Q: The target is a lipoprotein SmpA/OmlA domain-containing protein from Alicyclobacillaceae, with this sequence: MKRSLALTTMILGAVWLTGCGTANASTNTTSSQHKTTVTTTNRQLTKSDMKIGKLYIGQQLSDVQAMYGKPSTKTIVHGNGAPQWEYSKKGFVVGGNPVFTIMVSGQFLGSTPRGIHIGSTEEAVKKSYPTYKMVQGGSQLFVESSNKEFSMDFGLKDGKVTRIILTNENP

The starting binder is a nanobody, numbered sequentially rather than by an antibody scheme: QVQLVETGGGLVQPGGSLRLSCTASGFLAYGLRKTWYRQAPGKQRELVAVIRGMGSNRNYTDSVRGRFTISRDNTKNMVYLQMNSLKPEDTAVYYCNVGFITSWGQGTQVTVSS

A model of the two together, with the target as the first chain:
Amino acid sequence: MKRSLALTTMILGAVWLTGCGTANASTNTTSSQHKTTVTTTNRQLTKSDMKIGKLYIGQQLSDVQAMYGKPSTKTIVHGNGAPQWEYSKKGFVVGGNPVFTIMVSGQFLGSTPRGIHIGSTEEAVKKSYPTYKMVQGGSQLFVESSNKEFSMDFGLKDGKVTRIILTNENP
Amino acid sequence: QVQLVETGGGLVQPGGSLRLSCTASGFLAYGLRKTWYRQAPGKQRELVAVIRGMGSNRNYTDSVRGRFTISRDNTKNMVYLQMNSLKPEDTAVYYCNVGFITSWGQGTQVTVSS
């Protein structure tokens, strides 16, 4: 029991990020270098952001099945006939083939390239994605690429991320 | 998770207007495509209108083009269908959908009769 606390810290590393204005705000530091978060200041969302854990927009469903096995549920989305695979025990849903929507929640383990995961604070999201917009009365943060092809939505409850959706609007 | 509720249907005379609303509850991606469908008795559900979640691109089935307008309120995650110059052949249950959501709401009945 007393040993379970050690892992939570690793997720905290996702929190240290910069706001608008990096250097000072993002002072430099930051520290270490290779980080995905180092490039977050003022930066619009790009295709390279469109992944979470091992999942990414543009992935083939056959690759998803090779990594995760059979989904809990397969269905066809009535609005456009795209396949949708739910992995309920792993906390994610993917839609399309190639994948053009990824939704994660619950027990999903994995982070965006800028270090945000289920359970991240609202403040961490704002630092990592400074071009965000608050939507839904403040219960979601929305981020889009400059060409509006890609977007991320961060659902919030009690100041923490409970759901992340990655979308290619132009598959 | 996401629950879709359609409202605004009713009985109208030919030439009349109605505005349908789709309320979504729960978490819903802001950027997802929004769509209206309809189903007349004995027929398959057919696409009526679609709007991209972030852009202004809209498309309509030919029989409603110029009479119906799809719109959205991105801050409330709501979708609307303004229906003008209604005809008896527009009589149907109307459904909204969002992105890749596979479930349907109850729909809202539109009846156009003299």

Where do they meet?

A: Mostly on the target's strands and adjoining loops. The binder's CDR1 lies against target Val135, Phe142, Asp153 and Ile165, its CDR2 reaches Glu144 and Glu169, and its CDR3 meets Thr101. Its framework touches the target's His78–Gly79 loop. Every structure and binding outcome here is a computed prediction, not a measurement.

Q: What does Tyr30Ser + Gly53Leu do to the binder?

A: It is expected to hurt. In the parent sequence, Tyr30 rests against target Val135 and Phe142, while Gly53 grazes Glu169. The variant cannot be placed reliably, so neither change can be singled out.

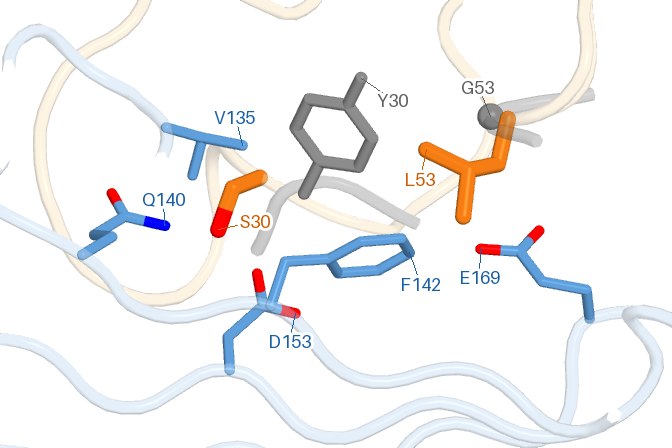
Tyr30Ser + Gly53Leu laid onto the parent's pose near target Phe142 and Glu169, with old side chains gray, new ones orange and target residues blue. Dashes in these pictures mark polar contacts in a single prediction; the text goes by what most predictions agree on, which may be fewer bonds.

Q: And Arg33Asn?

A: This is predicted to boost binding, and it joins the parent sequence. Arg33 only brushes target Asn80, whereas Asn33 hydrogen-bonds to the His78 backbone. Binder Thr35, Tyr37 and Val50 also gain contacts with that loop, suggesting that the shorter polar side chain lets it settle closer.

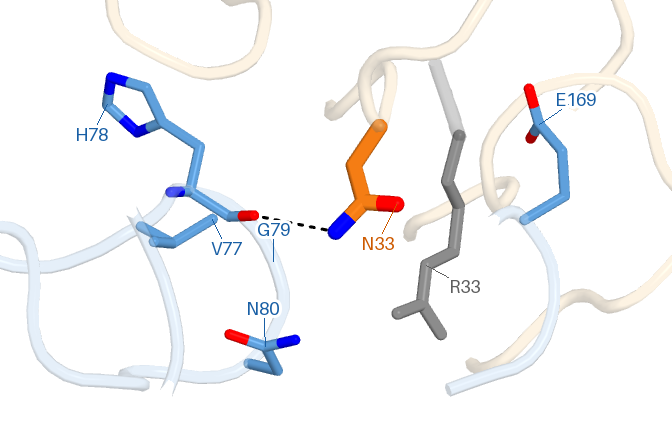
Arg33Asn beside target His78, Gly79 and Asn80.

Q: How does Gly31Glu + Gly53Leu fare?

A: It is predicted to bind far worse, with no dependable pose. Gly31 sits near target Asp153 and Glu169, so glutamate may bring crowding and charge repulsion, though Leu53 could also be responsible.

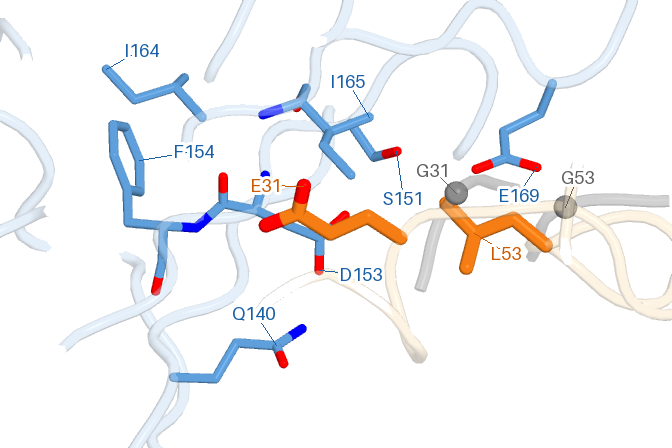
Gly31Glu + Gly53Leu laid onto the parent's pose near target Ser151, Asp153 and Glu169.

Q: What about Tyr30Ile + Asn97Leu?

A: The pair is predicted to diminish binding. Ile30 keeps target Phe142 but loses Val135, and Leu97 cannot make Asn97's hydrogen bond to target His78. The pose shifts, and binder Asn33, Thr35 and Tyr37 lose contacts with His78 too. That disruption is a plausible cause, though the changes are not separated.

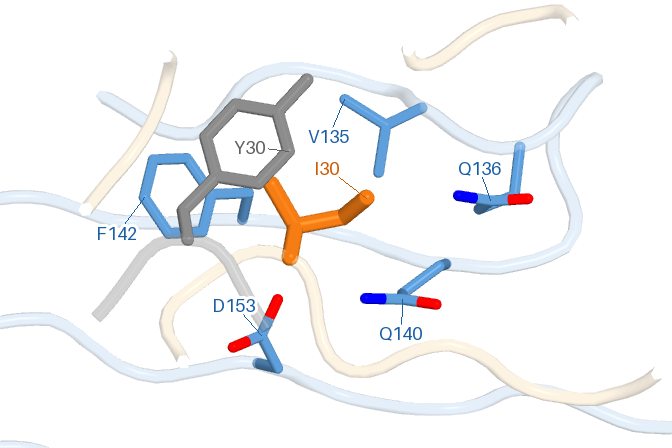
Tyr30Ile near target Val135, Phe142 and Asp153.

Q: What does Phe100Trp do?

A: Predicted binding is about the same. The binder's Phe100 nestles among target Gln84, Val93, Thr101, Ile102 and Met103. The larger ring keeps Gln84 and Met103 in a shifted pose, with no evident benefit.

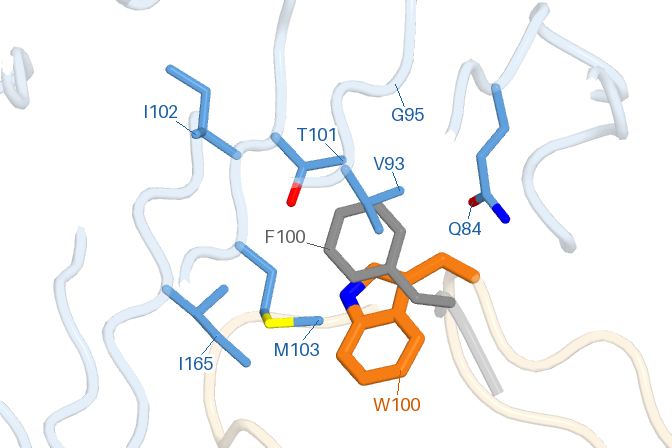
Phe100Trp near target Gln84, Val93 and Met103.

Q: And Val98Ile?

A: It is expected neither to help nor to hurt. Both side chains only skim target His78, so the extra carbon probably has little to engage.

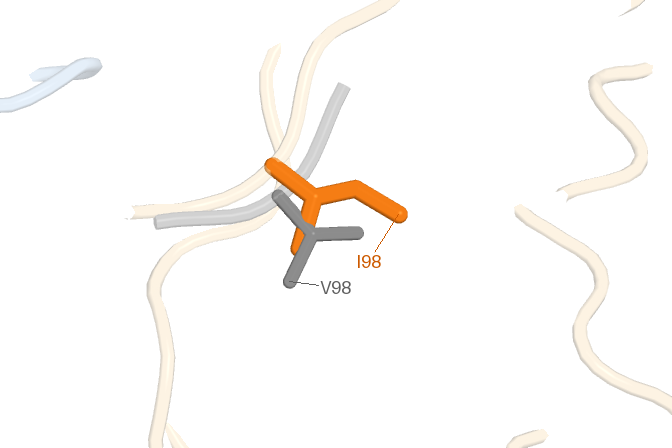
Val98Ile, with no target residue close enough to draw.

Q: What happens with Tyr30Gly?

A: The variant is predicted to bind about as well as the parent sequence. The ring's contacts with target Val135 and Phe142 vanish, as does binder Gly99's backbone bond to His78, but position 30 keeps its backbone hydrogen bond to Asp153. The ring appears dispensable.

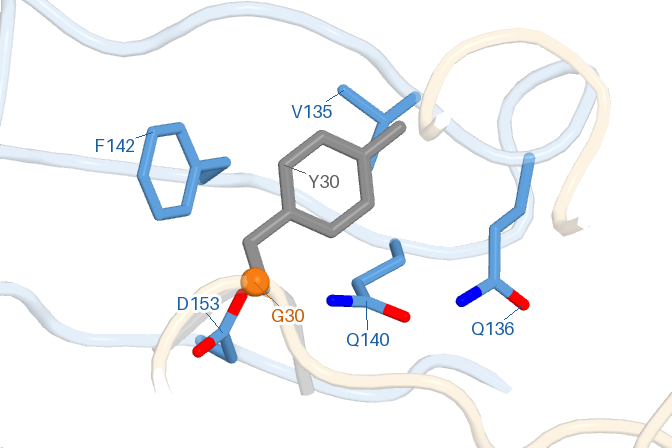
Tyr30Gly near target Val135, Phe142 and Asp153.

Q: How about Asn33His?

A: Little change in binding is predicted. Histidine preserves the hydrogen bond to target His78's backbone. Binder Arg52 and Asn57 gain bonds to target Asn168 and Asn170, while Thr35 and Gly99 lose contacts with His78, perhaps an even trade.

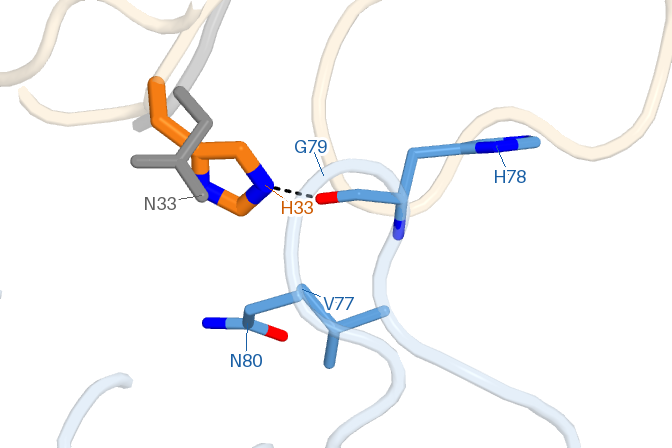
Asn33His beside target His78 and Gly79.

Q: What comes of Val50Pro + Gly99Asp?

A: These changes are expected to hurt, and the variant's placement is uncertain. In the parent sequence, Val50 leans on target Gly79 and Gly99 shares a backbone hydrogen bond with His78. Proline could distort the binder's strand, or aspartate could disturb that bond.

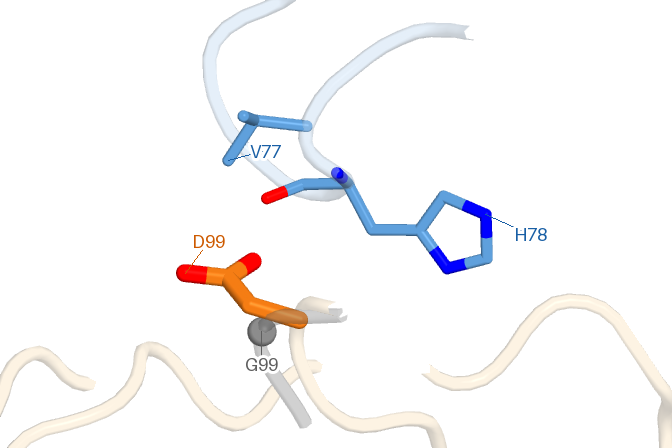
Gly99Asp near target Val77 and His78.

Q: And Tyr30Asn?

A: Predicted binding holds level. Asn30 still touches target Phe142, but loses Val135 and the backbone bond to Asp153. Even that bond seems not to be essential.

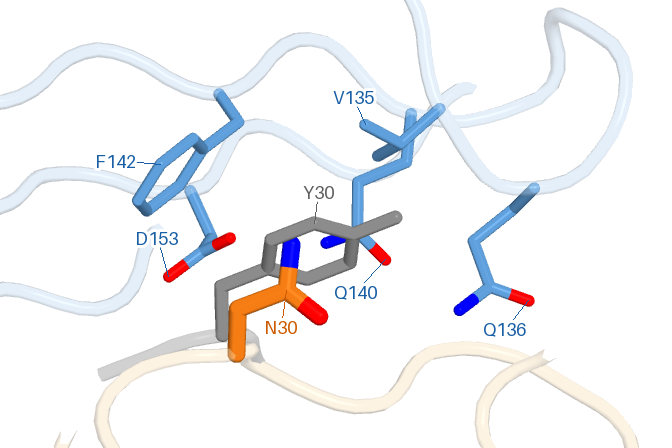
Tyr30Asn near target Val135, Phe142 and Asp153.

Q: What does Gly99Ile do?

A: It is expected to make little difference. Glycine's backbone bond to target His78 gives way to side-chain contact with Val77 and Thr101, and binder Phe100 reaches target Ile165. There seems to be room for a side chain here.

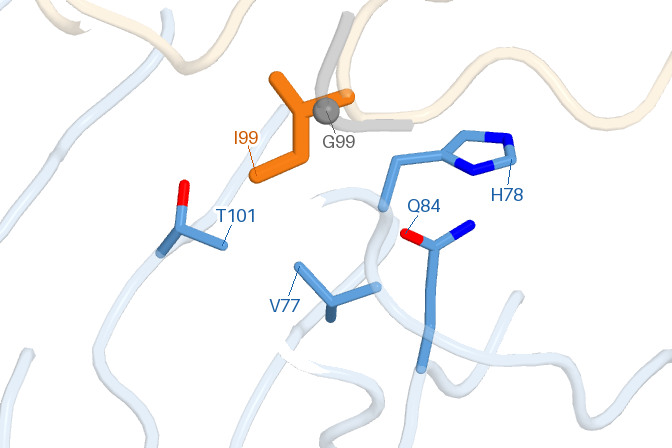
Gly99Ile near target Val77, His78 and Thr101.

Q: How does Phe27Met + Phe100Trp compare?

A: It is predicted to bind much like the parent sequence. Flexible Met27 retains phenylalanine's contacts, including target Arg163 and Ile165, and adds Asp153 and Phe154. Trp100 touches Met103 and Ile165 and makes a backbone bond to Gln84, but gives up Val93, Thr101 and Ile102.

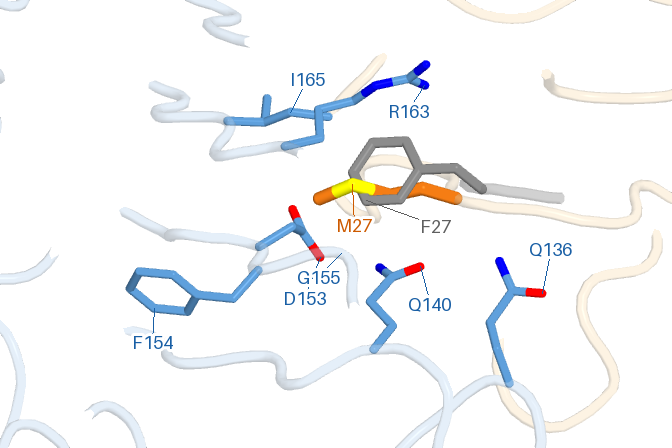
Phe27Met near target Asp153, Arg163 and Ile165.

Q: What about Ala29Ser?

A: The change is expected to help, and it is kept. Ala29 lies against target Asp153 and Ile165, while Ser29 hydrogen-bonds to Asp153. A small hydroxyl probably suits that carboxylate better than a methyl does. Binder Arg52 also gains contact with target Glu169, although Gly99 loses its bond to His78.

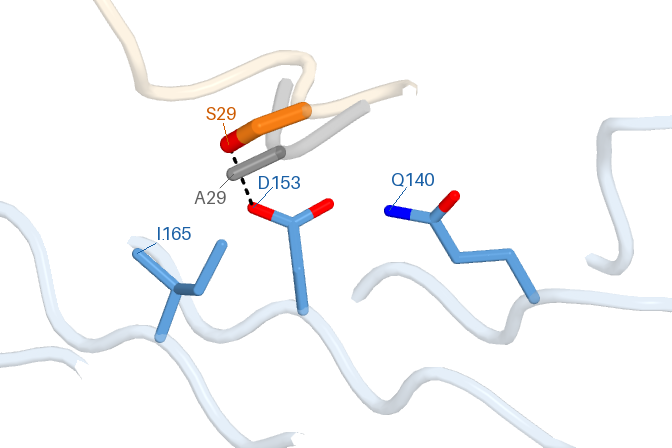
Ala29Ser near target Asp153 and Ile165.

Q: And Tyr30Leu?

A: This variant is predicted to bind worse. Leucine touches target Val135 and Phe142 just as tyrosine does, and binder Phe27 gains target Gln140 and Gly155. The contacts do not explain the decline.

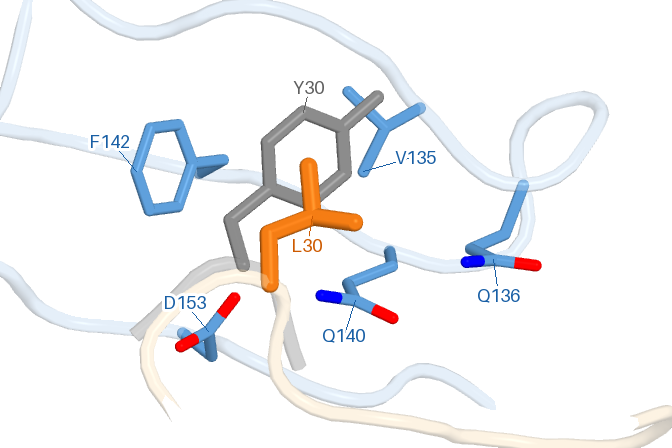
Tyr30Leu near target Val135 and Phe142.

Q: What does Gly55Arg + Gly99Glu do?

A: Together they are predicted to boost binding, and both carry forward. Gly55 has no consistent contact, whereas Arg55 lies along target Lys148. Gly99 only grazes target His78 and Gln84, whereas Glu99 meets Val77 and hydrogen-bonds to Thr101. Binder Arg52 trades target Glu169 for target Phe100. Since Ile99 reaches the same residues without benefit, glutamate's hydrogen bond may matter, but so may Arg55.

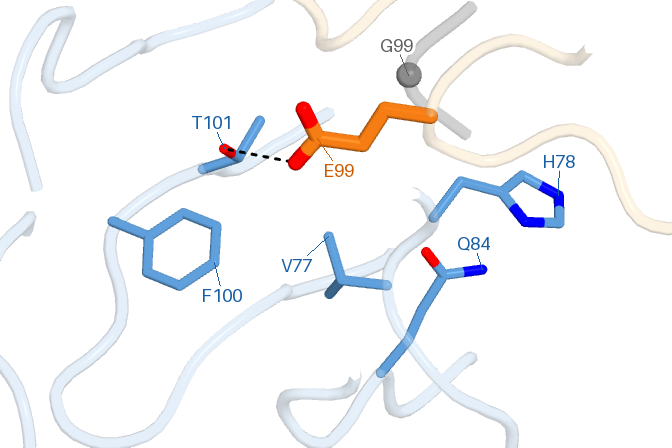
Gly99Glu near target Val77 and Thr101.

Q: How about Tyr30Ile + Met54Ser?

A: The variant is predicted to bind better and becomes the parent sequence. Ile30 stays against target Phe142. Ser54 gives up methionine's contact with that ring, keeps the backbone bond to Glu169, and adds side-chain hydrogen bonds to Glu144 and Glu169. Binder Arg55 also bonds to target Asn147's backbone. A hydroxyl plausibly suits this acidic patch, though neither change is tested alone.

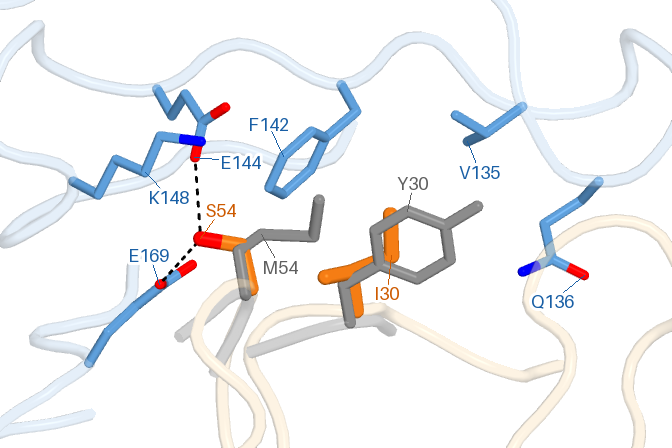
Tyr30Ile + Met54Ser near target Phe142, Glu144 and Glu169.

Q: And Leu28Tyr?

A: It is expected to help and is retained. Leu28 scarcely reaches target Gln136 and Gln140, while tyrosine lies against both, probably because its broad ring covers their amides better. Binder Ser29 loses some contact with target Asp153.

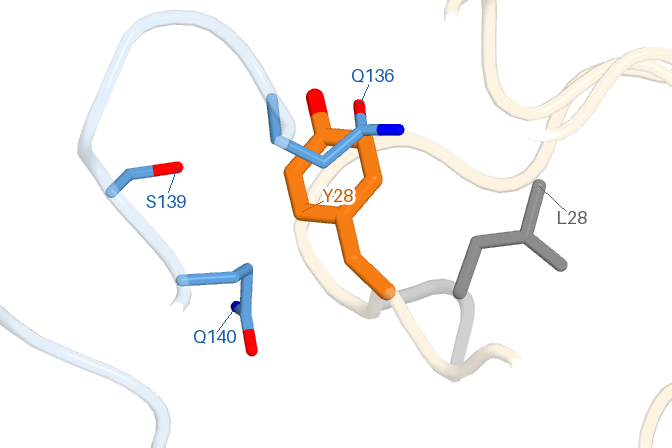
Leu28Tyr near target Gln136 and Gln140.

Q: Which design is best overall?

A: The one carrying Leu28Tyr + Ala29Ser + Tyr30Ile + Arg33Asn + Met54Ser + Gly55Arg + Gly99Glu. It is predicted to bind far better than the start, with a confidently modelled interface.

Its sequence is: QVQLVETGGGLVQPGGSLRLSCTASGFYSIGLNKTWYRQAPGKQRELVAVIRGSRSNRNYTDSVRGRFTISRDNTKNMVYLQMNSLKPEDTAVYYCNVEFITSWGQGTQVTVSS

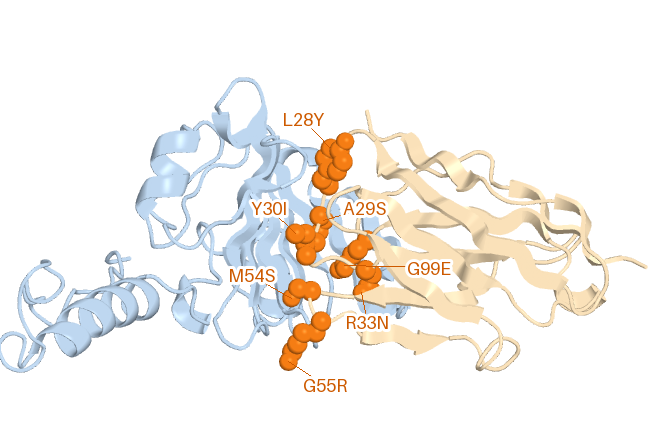
The final complex, with the target pale blue, the binder pale orange and side chains that differ from the start as orange spheres.

Q: What does this target want from a binder?

A: The predictions favor a polar grip on the target's His78–Gly79 loop, through binder Asn33 (or histidine), Tyr37 and Asn97, supported by Thr35 and Val50. They also favor small hydroxyls beside target acids: Ser29 near Asp153, though that bond is not evident in the final model, and Ser54 at Glu144 and Glu169. Ser54 is supported only as part of a pair, as are Arg55 along target Lys148 and Glu99 at Thr101.

Bulky side chains suit binder positions 27, 28 and 100: phenylalanine or methionine by target Arg163, tyrosine over Gln136 and Gln140, and an aromatic ring by Met103. Position 30, beside target Phe142, tolerates varied residues, but leucine is disfavored.

The predictions also disfavor the combinations containing Leu53, Glu31, Leu97, or Pro50 with Asp99, although individual blame is unresolved. The cautious course is to keep the binder's glycines at 31 and 53 and preserve its hydrogen bonds to target His78.